A surface crowded with carboxylates is difficult to bind, because each acidic group that a partner buries must be compensated for the water it loses. The site considered here, on a 2Fe-2S ferredoxin-type domain-containing protein from Bergeyella porcorum, mixed glutamates and an aspartate with hydrophobic side chains and accessible backbone. A nanobody was modified against it in steps, each applied to the best design so far, termed the template. All structures and binding effects were computed, not measured.

The target sequence was: MVEAVNIEFQFNGEVFHTVLPDNRNKILQSLSMQNFKVPFSCKSGICGSCECQLLEGDVELLENEYLTEREESQGKILACMSFALSQNIKIDFDKI

The starting nanobody was: QVQLQESGGGSVQAGGSLTLSCAASGYTSNISSMGWFRQAPGKENEGVAAIYIRIGYITYADSVKGRFTISRDNAKDTVYLRMNSLKPEDTAIYYCASRERRPPRVSYERYWGQGTQVTVSS

The predicted pose of the binder on its target:
Amino acid sequence: MVEAVNIEFQFNGEVFHTVLPDNRNKILQSLSMQNFKVPFSCKSGICGSCECQLLEGDVELLENEYLTEREESQGKILACMSFALSQNIKIDFDKI
Amino acid sequence: QVQLQESGGGSVQAGGSLTLSCAASGYTSNISSMGWFRQAPGKENEGVAAIYIRIGYITYADSVKGRFTISRDNAKDTVYLRMNSLKPEDTAIYYCASRERRPPRVSYERYWGQGTQVTVSS
């Protein structure tokens, strides 16, 4: 539905930029498919290692057992459980 | 505000089938997902299945994969849970739930139905 998703993400103090062809795959999976080194991903479930801060753009966050309502309201997402809903996404995997 | 009305619960023998439905009414234009949760006696509430309307994604709990099917009527704000090959462990109160996305952020509000009892006898 959304095409040419521009993603900027910060991981381990470095900032990366890429363009996903579309939003048909979860964000973390899409980054891994482009051979970016990303946080550990779980095989079949929600894991906290893909937690990140959404800085710009919109995502659809699937139901999860990890994030609280408060964390979601602060803009935290799980990249392994999120689909892009906008053409520009900025996320930060590093804690502040 | 969204109101959710479940129907279709009841009693069935193990191996049997039931179909639950959930009709959404009220302020439904921003519903991002609809789905089902269940709570068995003495247990915590658990997610069963969900459909994410904007992205067309469907999820299931591992315990129901291959037996349960969630679907949505495209012309209505109604979702269905077809439950096949029912087991006594599926006995629970089943709750319809919806999430409404608050633009422009990922913040969500969740609404719940009153629940419908499903009882599976051995």

Numbering ran sequentially along each chain, without an antibody scheme. In the binder's CDR2, Tyr52, Ile55 and Tyr57 covered target Glu60, Leu62 and Phe83. In CDR3, Arg99, Arg101 and Arg110 paired with target carboxylates, Tyr108 supplied hydrogen bonds, and Val106 lay against aliphatic side chains.

In the first step, Arg99Ile + Val106Met, the binder's predicted hold on the target was far weaker. Arg99 had formed salt bridges with target Glu63 and Glu72 and a hydrogen bond to the backbone of target Leu61, while Val106 had rested on target Val59 and Ile77. The variant could not be placed reliably. Isoleucine cannot reproduce those polar bonds, although its effect was not separated from that of the longer methionine.

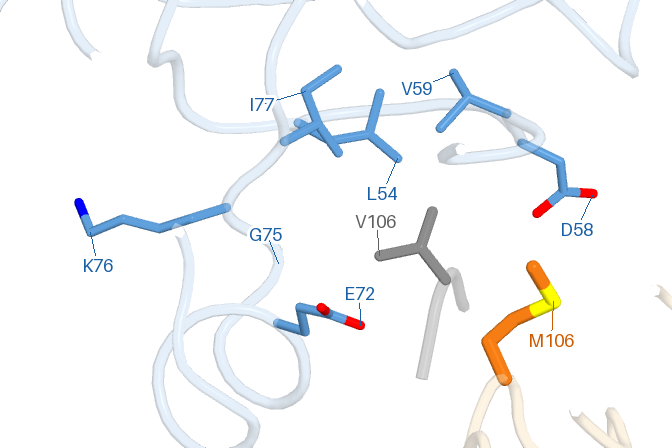
Val106Met is shown near target Val59 and Ile77, with the old side chain gray, the new one orange and target residues blue. Each close-up shows one of several predicted models, with close polar atoms joined by dashes; the text goes by what most predictions agree on, which may be fewer bonds.

Tyr52Leu + Ile55Arg + Pro104Lys pushed predicted binding sharply downward. Tyr52 had contacted target Glu60 and Leu62 and hydrogen-bonded to the backbone of target Glu63. Ile55 had met target Glu60 and Phe83, whereas Pro104 was peripheral. No dependable complex emerged, suggesting that extra positive charge could not stand in for a fitted surface, even at an acidic site.

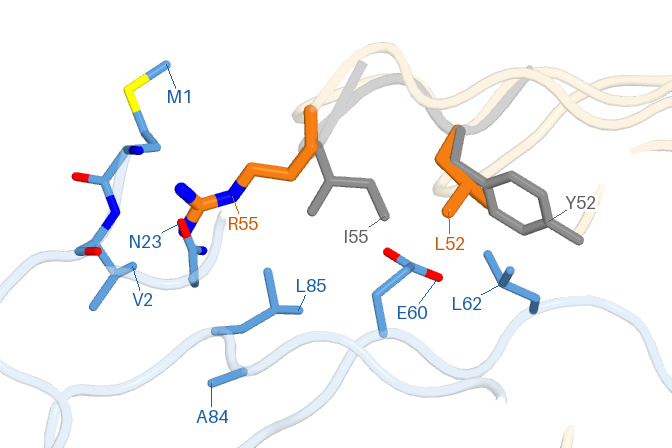
Tyr52Leu + Ile55Arg is shown with target Glu60, Leu62 and Leu85.

With Tyr52Phe + Tyr57Leu, modelled recognition was much poorer than in the template. Phenylalanine kept the ring at position 52 but lacked the hydrogen-bonding hydroxyl, and leucine replaced the ring that had lain against target Leu62 and Phe83. Either loss might explain why the binding geometry became uncertain.

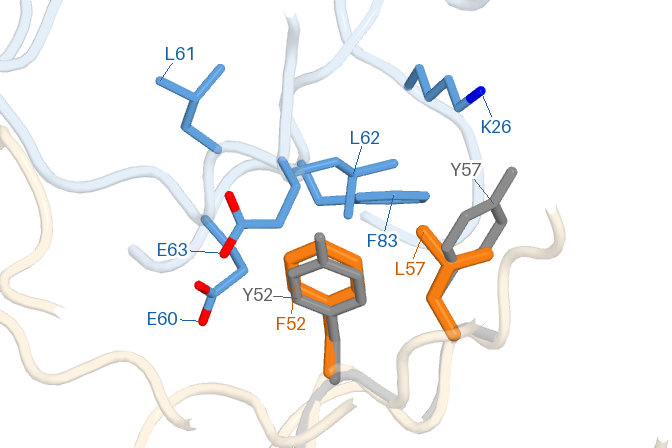
Tyr52Phe + Tyr57Leu appears beside target Leu62, Glu63 and Phe83.

The Ser32Gly + Tyr52Phe + Ile55Asp variant had a far weaker computed hold. Ser32, in CDR1, had only grazed target Glu60. The hydroxyl at position 52 was again absent, and aspartate brought a negative charge to a position that had touched the same glutamate. Repulsion was plausible, but there was no trustworthy structure in which to check it.

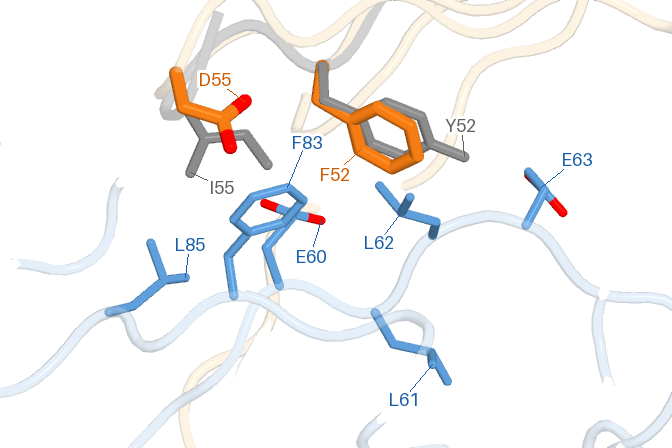
Tyr52Phe + Ile55Asp is drawn with target Glu60, Glu63 and Phe83.

Tyr52Glu + Arg54Lys drove expected binding steeply down. The second substitution conserved a charge at the fringe of the interface, whereas the first exchanged an aromatic ring for a carboxylate near target Glu60 and Glu63. The glutamate seemed the likelier cause, though it was not tested alone and the new contacts were unresolved.

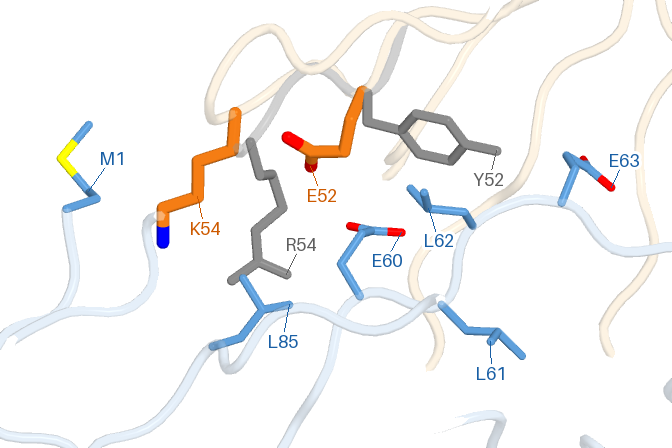
Tyr52Glu + Arg54Lys is shown near target Glu60, Glu63 and Leu85.

In the Arg105Tyr variant, predicted recognition was greatly improved, and this design became the template. The CDR3 arginine had merely brushed target Leu55 and Asp58, whereas tyrosine settled against Ser73 in a target helix. Binder Arg99 also traded its salt bridge with target Glu72 for one with target Glu60. Removing a poorly paired arginine may have let the loop sit better, so the gain did not necessarily come from the ring itself.

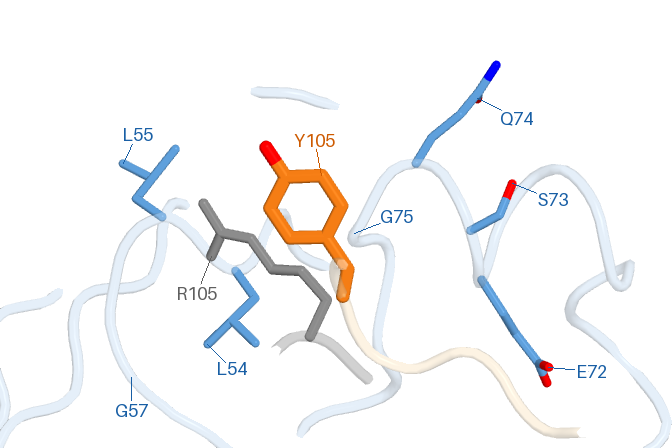
Arg105Tyr is shown with target Leu54, Leu55 and Ser73.

Tyr52Trp left the binder with a far weaker modelled hold. The tyrosine had combined packing against target Glu60 and Leu62 with a backbone hydrogen bond, and no convincing arrangement was found for tryptophan. This single substitution implied that aromatic character was insufficient, and that ring size or hydroxyl placement mattered.

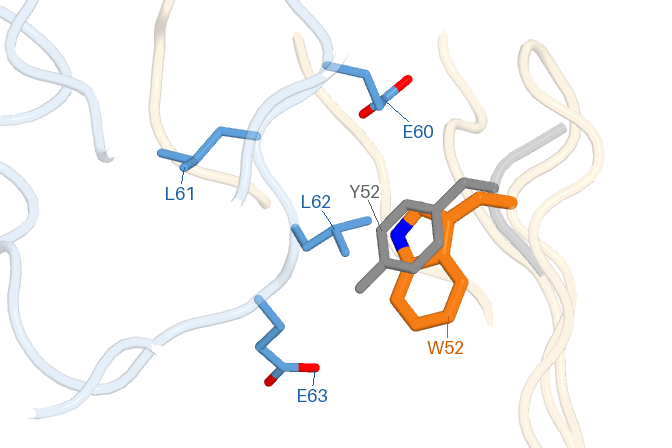
Tyr52Trp appears alongside target Glu60, Leu62 and Glu63.

Tyr57Ile pushed computed binding far downward. The tyrosine had covered target Leu62 and Phe83, and the variant had no well-defined placement. Although hydrophobic, a short branched side chain probably lacked the reach and flat face suited to this patch, as well as the polar tip.

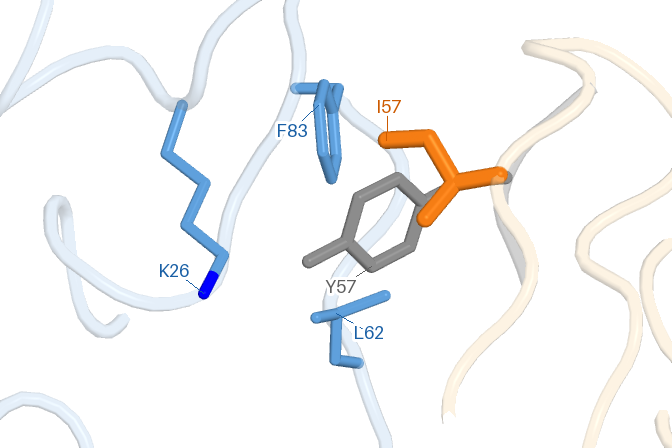
Tyr57Ile is drawn with target Lys26, Leu62 and Phe83.

With Ile55Val + Val106Pro, predicted recognition improved over the template, and both substitutions were carried forward. Val55 retained target Glu60 and Phe83 and added target Leu85. At position 106, valine had most recently contacted target Leu61 and Ile77, while proline met target Leu54, Val59 and Ile77. Binder Arg101 lost a hydrogen bond to the backbone of target Val59. Broader nonpolar contact, perhaps with a stiffer CDR3, may have outweighed that loss, but neither substitution could be credited alone.

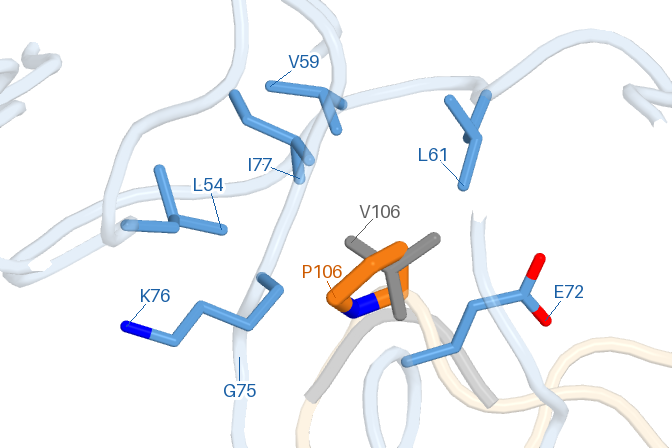
Val106Pro is shown among target Leu54, Val59 and Ile77.

In the Tyr52Trp + Tyr57Arg + Ser107Thr variant, the expected hold was much weaker. In the template, Tyr57 hydrogen-bonded to target Lys26 in addition to its packing, and Ser107 touched target Ser73. The variant's contacts could not be assigned. Arginine near a lysine may have been unfavorable, but Tyr52Trp alone had already produced a large loss.

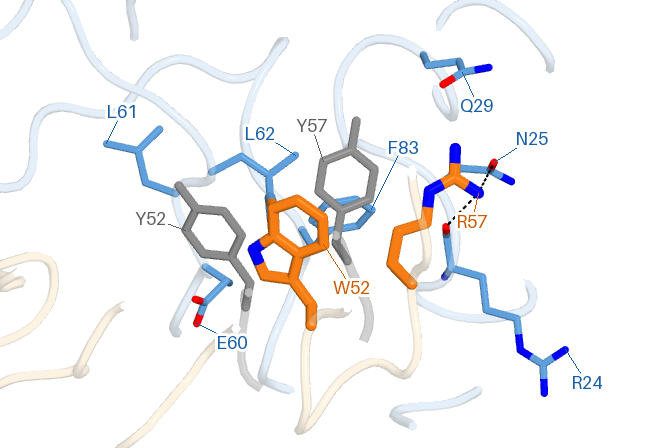
Tyr52Trp + Tyr57Arg appears with target Glu60, Leu62 and Phe83.

Gly56Asp moved predicted binding essentially nowhere, and the template was kept. Neither residue made a persistent contact with the target, which probably explained why this CDR2 position tolerated a negative charge.

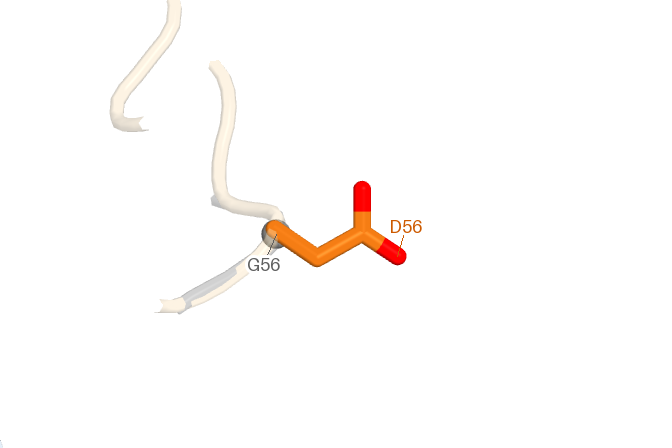
Gly56Asp is shown with no target residue near enough to draw.

For Pro106Gln, computed recognition was poorer than in the template. Glutamine gained a hydrogen bond to the backbone of target Val59 but gave up proline's packing against target Leu54, Val59 and Ile77. Binder Tyr108 also lost its bond to the backbone of target Leu61. One polar bond was apparently a poor exchange for a compact nonpolar fit.

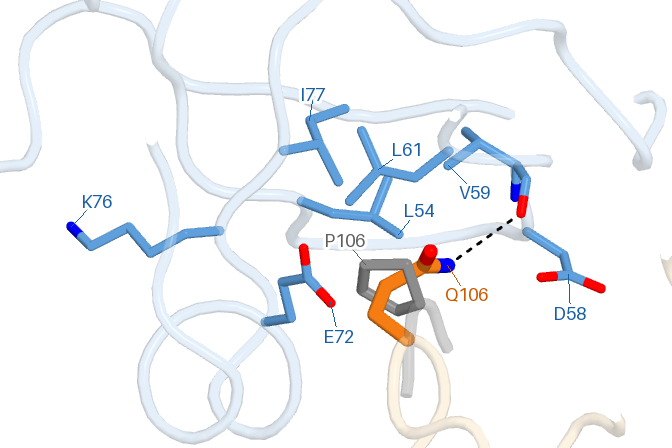
Pro106Gln is drawn beside target Leu54, Val59 and Ile77.

The Tyr108Asn variant was predicted to hold the target far more weakly. Tyr108 had lain against target Glu60 and hydrogen-bonded both to that residue and to the backbone of target Leu61. Asparagine can also form hydrogen bonds, but was presumably too short to fill this role, and no credible complex was obtained.

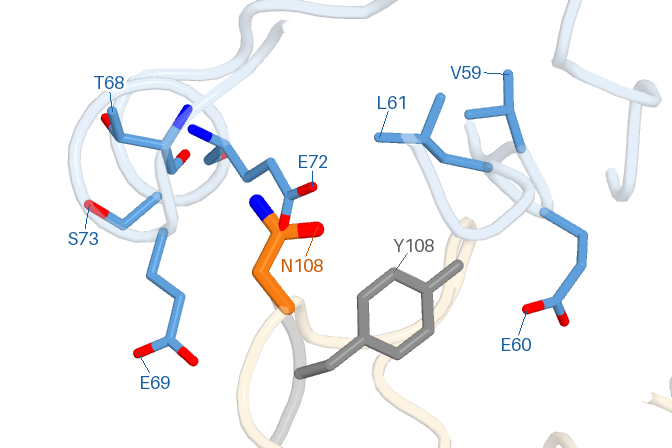
Tyr108Asn is shown near target Glu60, Leu61 and Glu72.

Asn30Ser + Arg54Leu + Gly56Asp pushed modelled binding upward, and all three substitutions entered the template. Binder positions 30 and 56 made no lasting target contact before or after. Leucine at binder position 54 kept the arginine's contact with target Leu85, arguably as a better match for a hydrophobic neighbor. Arg101 regained its bond to the backbone of target Val59, while Tyr52 and Val55 lost their packing with target Glu60 and Leu85, respectively. Gly56Asp alone had been neutral, but the source of the gain was not isolated.

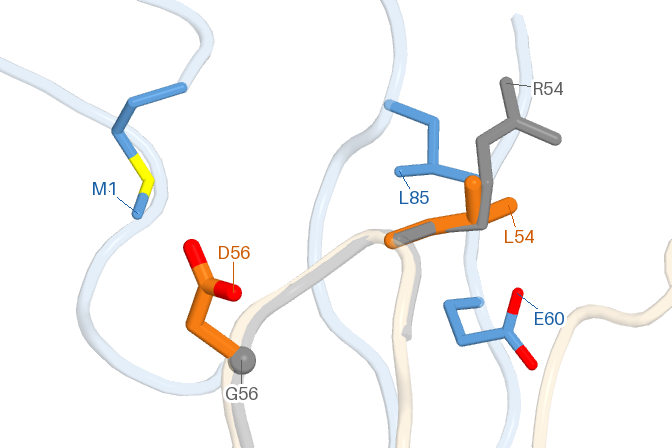
Arg54Leu + Gly56Asp appears with target Met1, Glu60 and Leu85.

With Arg101Met + Tyr105Asn + Arg110Tyr, predicted recognition fell far below that of the template. Arg101 had bridged target Asp58 and Glu60, whereas methionine only skimmed target Leu85. Arg110 had paired with target Glu63, Glu69 and Glu72, whereas tyrosine offered just a hydrogen bond to the first. Position 105, by now marginal, lost steady contact. Binder Arg99 also lost its salt bridge to target Glu63, and new packing by binder Phe37 and Tyr52 seemingly could not offset the missing charge pairs.

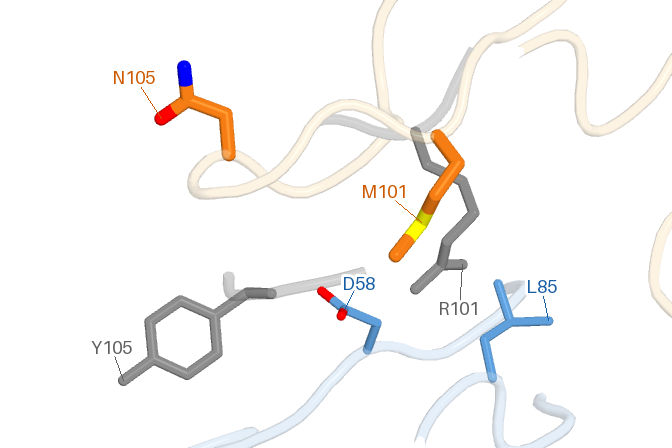
Arg101Met + Tyr105Asn is shown with target Asp58 and Leu85.

In the Arg99Trp + Arg101Lys + Tyr105Arg variant, the computed hold was far weaker. The salt bridges and backbone hydrogen bonds of both original arginines gave way to glancing contacts, Trp99 with target Glu63 and Lys101 with target Glu60. Arg105 scarcely reached target Ser73, and Arg110 lost its pairing with target Glu69. Lysine preserved the charge but not the interactions, suggesting a role for arginine's broad guanidinium group, although the accompanying substitutions could also have displaced it.

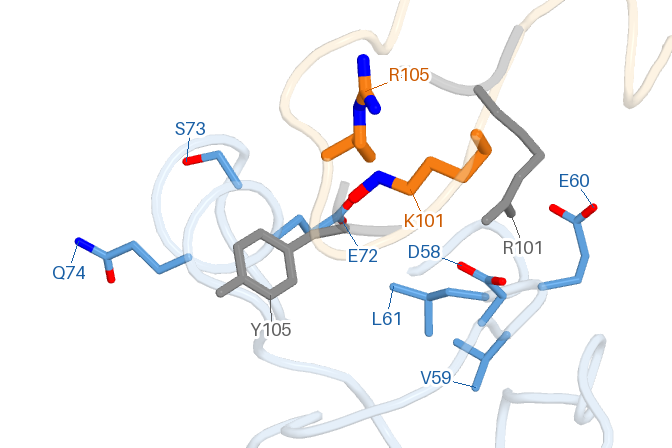
Arg101Lys + Tyr105Arg is drawn with target Asp58, Glu60 and Ser73.

Tyr105Gly left expected binding about where it was and was not adopted. Tyrosine had only brushed target Leu54 in this template, and glycine made similarly faint contacts with target Leu54, Gly57 and Asp58. Arg101 lost its salt bridge to target Glu60, while binder Phe37, Arg101 and Pro106 gained packing. The ring thus appeared dispensable, consistent with the earlier gain at this position having come from removing arginine.

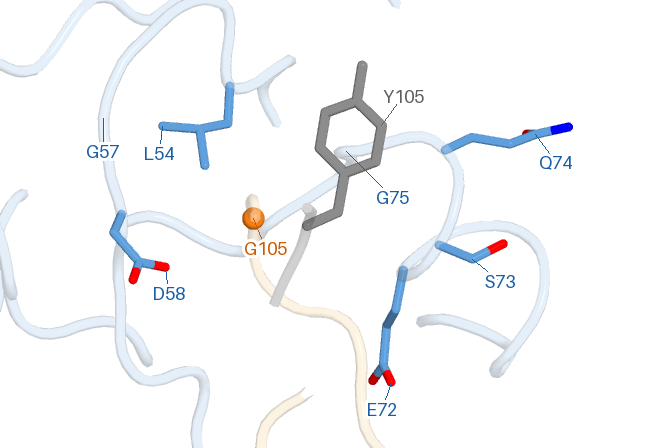
Tyr105Gly is shown near target Leu54, Gly57 and Asp58.

The best design overall carried Asn30Ser + Arg54Leu + Ile55Val + Gly56Asp + Arg105Tyr + Val106Pro. Its interface was modelled with confidence, and its predicted binding was far better than that of the starting nanobody.

Its sequence was: QVQLQESGGGSVQAGGSLTLSCAASGYTSSISSMGWFRQAPGKENEGVAAIYILVDYITYADSVKGRFTISRDNAKDTVYLRMNSLKPEDTAIYYCASRERRPPYPSYERYWGQGTQVTVSS

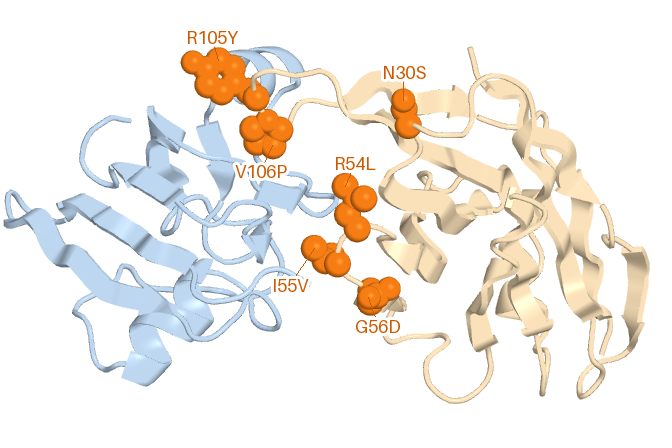
The final complex is shown with the target pale blue, the binder pale orange and side chains that differ from the start as orange spheres.

Taken together, the predictions favored arginines at binder positions 99, 101 and 110, where they paired with target Asp58, Glu60, Glu63, Glu69 and Glu72, although these arginines were only ever replaced in combinations. They favored tyrosines at 52, 57 and 108, each uniting packing with hydrogen bonding and each sensitive to a single substitution. Nonpolar side chains completed the preferred surface: leucine at 54 against target Leu85, valine at 55 against target Phe83, and proline at 106 against target Val59 and Ile77. Binder position 56 accepted aspartate, and 105 accepted tyrosine or glycine but fared poorly with arginine. The models argued against exchanging the three interface tyrosines, giving up the paired arginines or placing glutamine at 106 and, less directly, against introducing charge at 52, 55 or 57.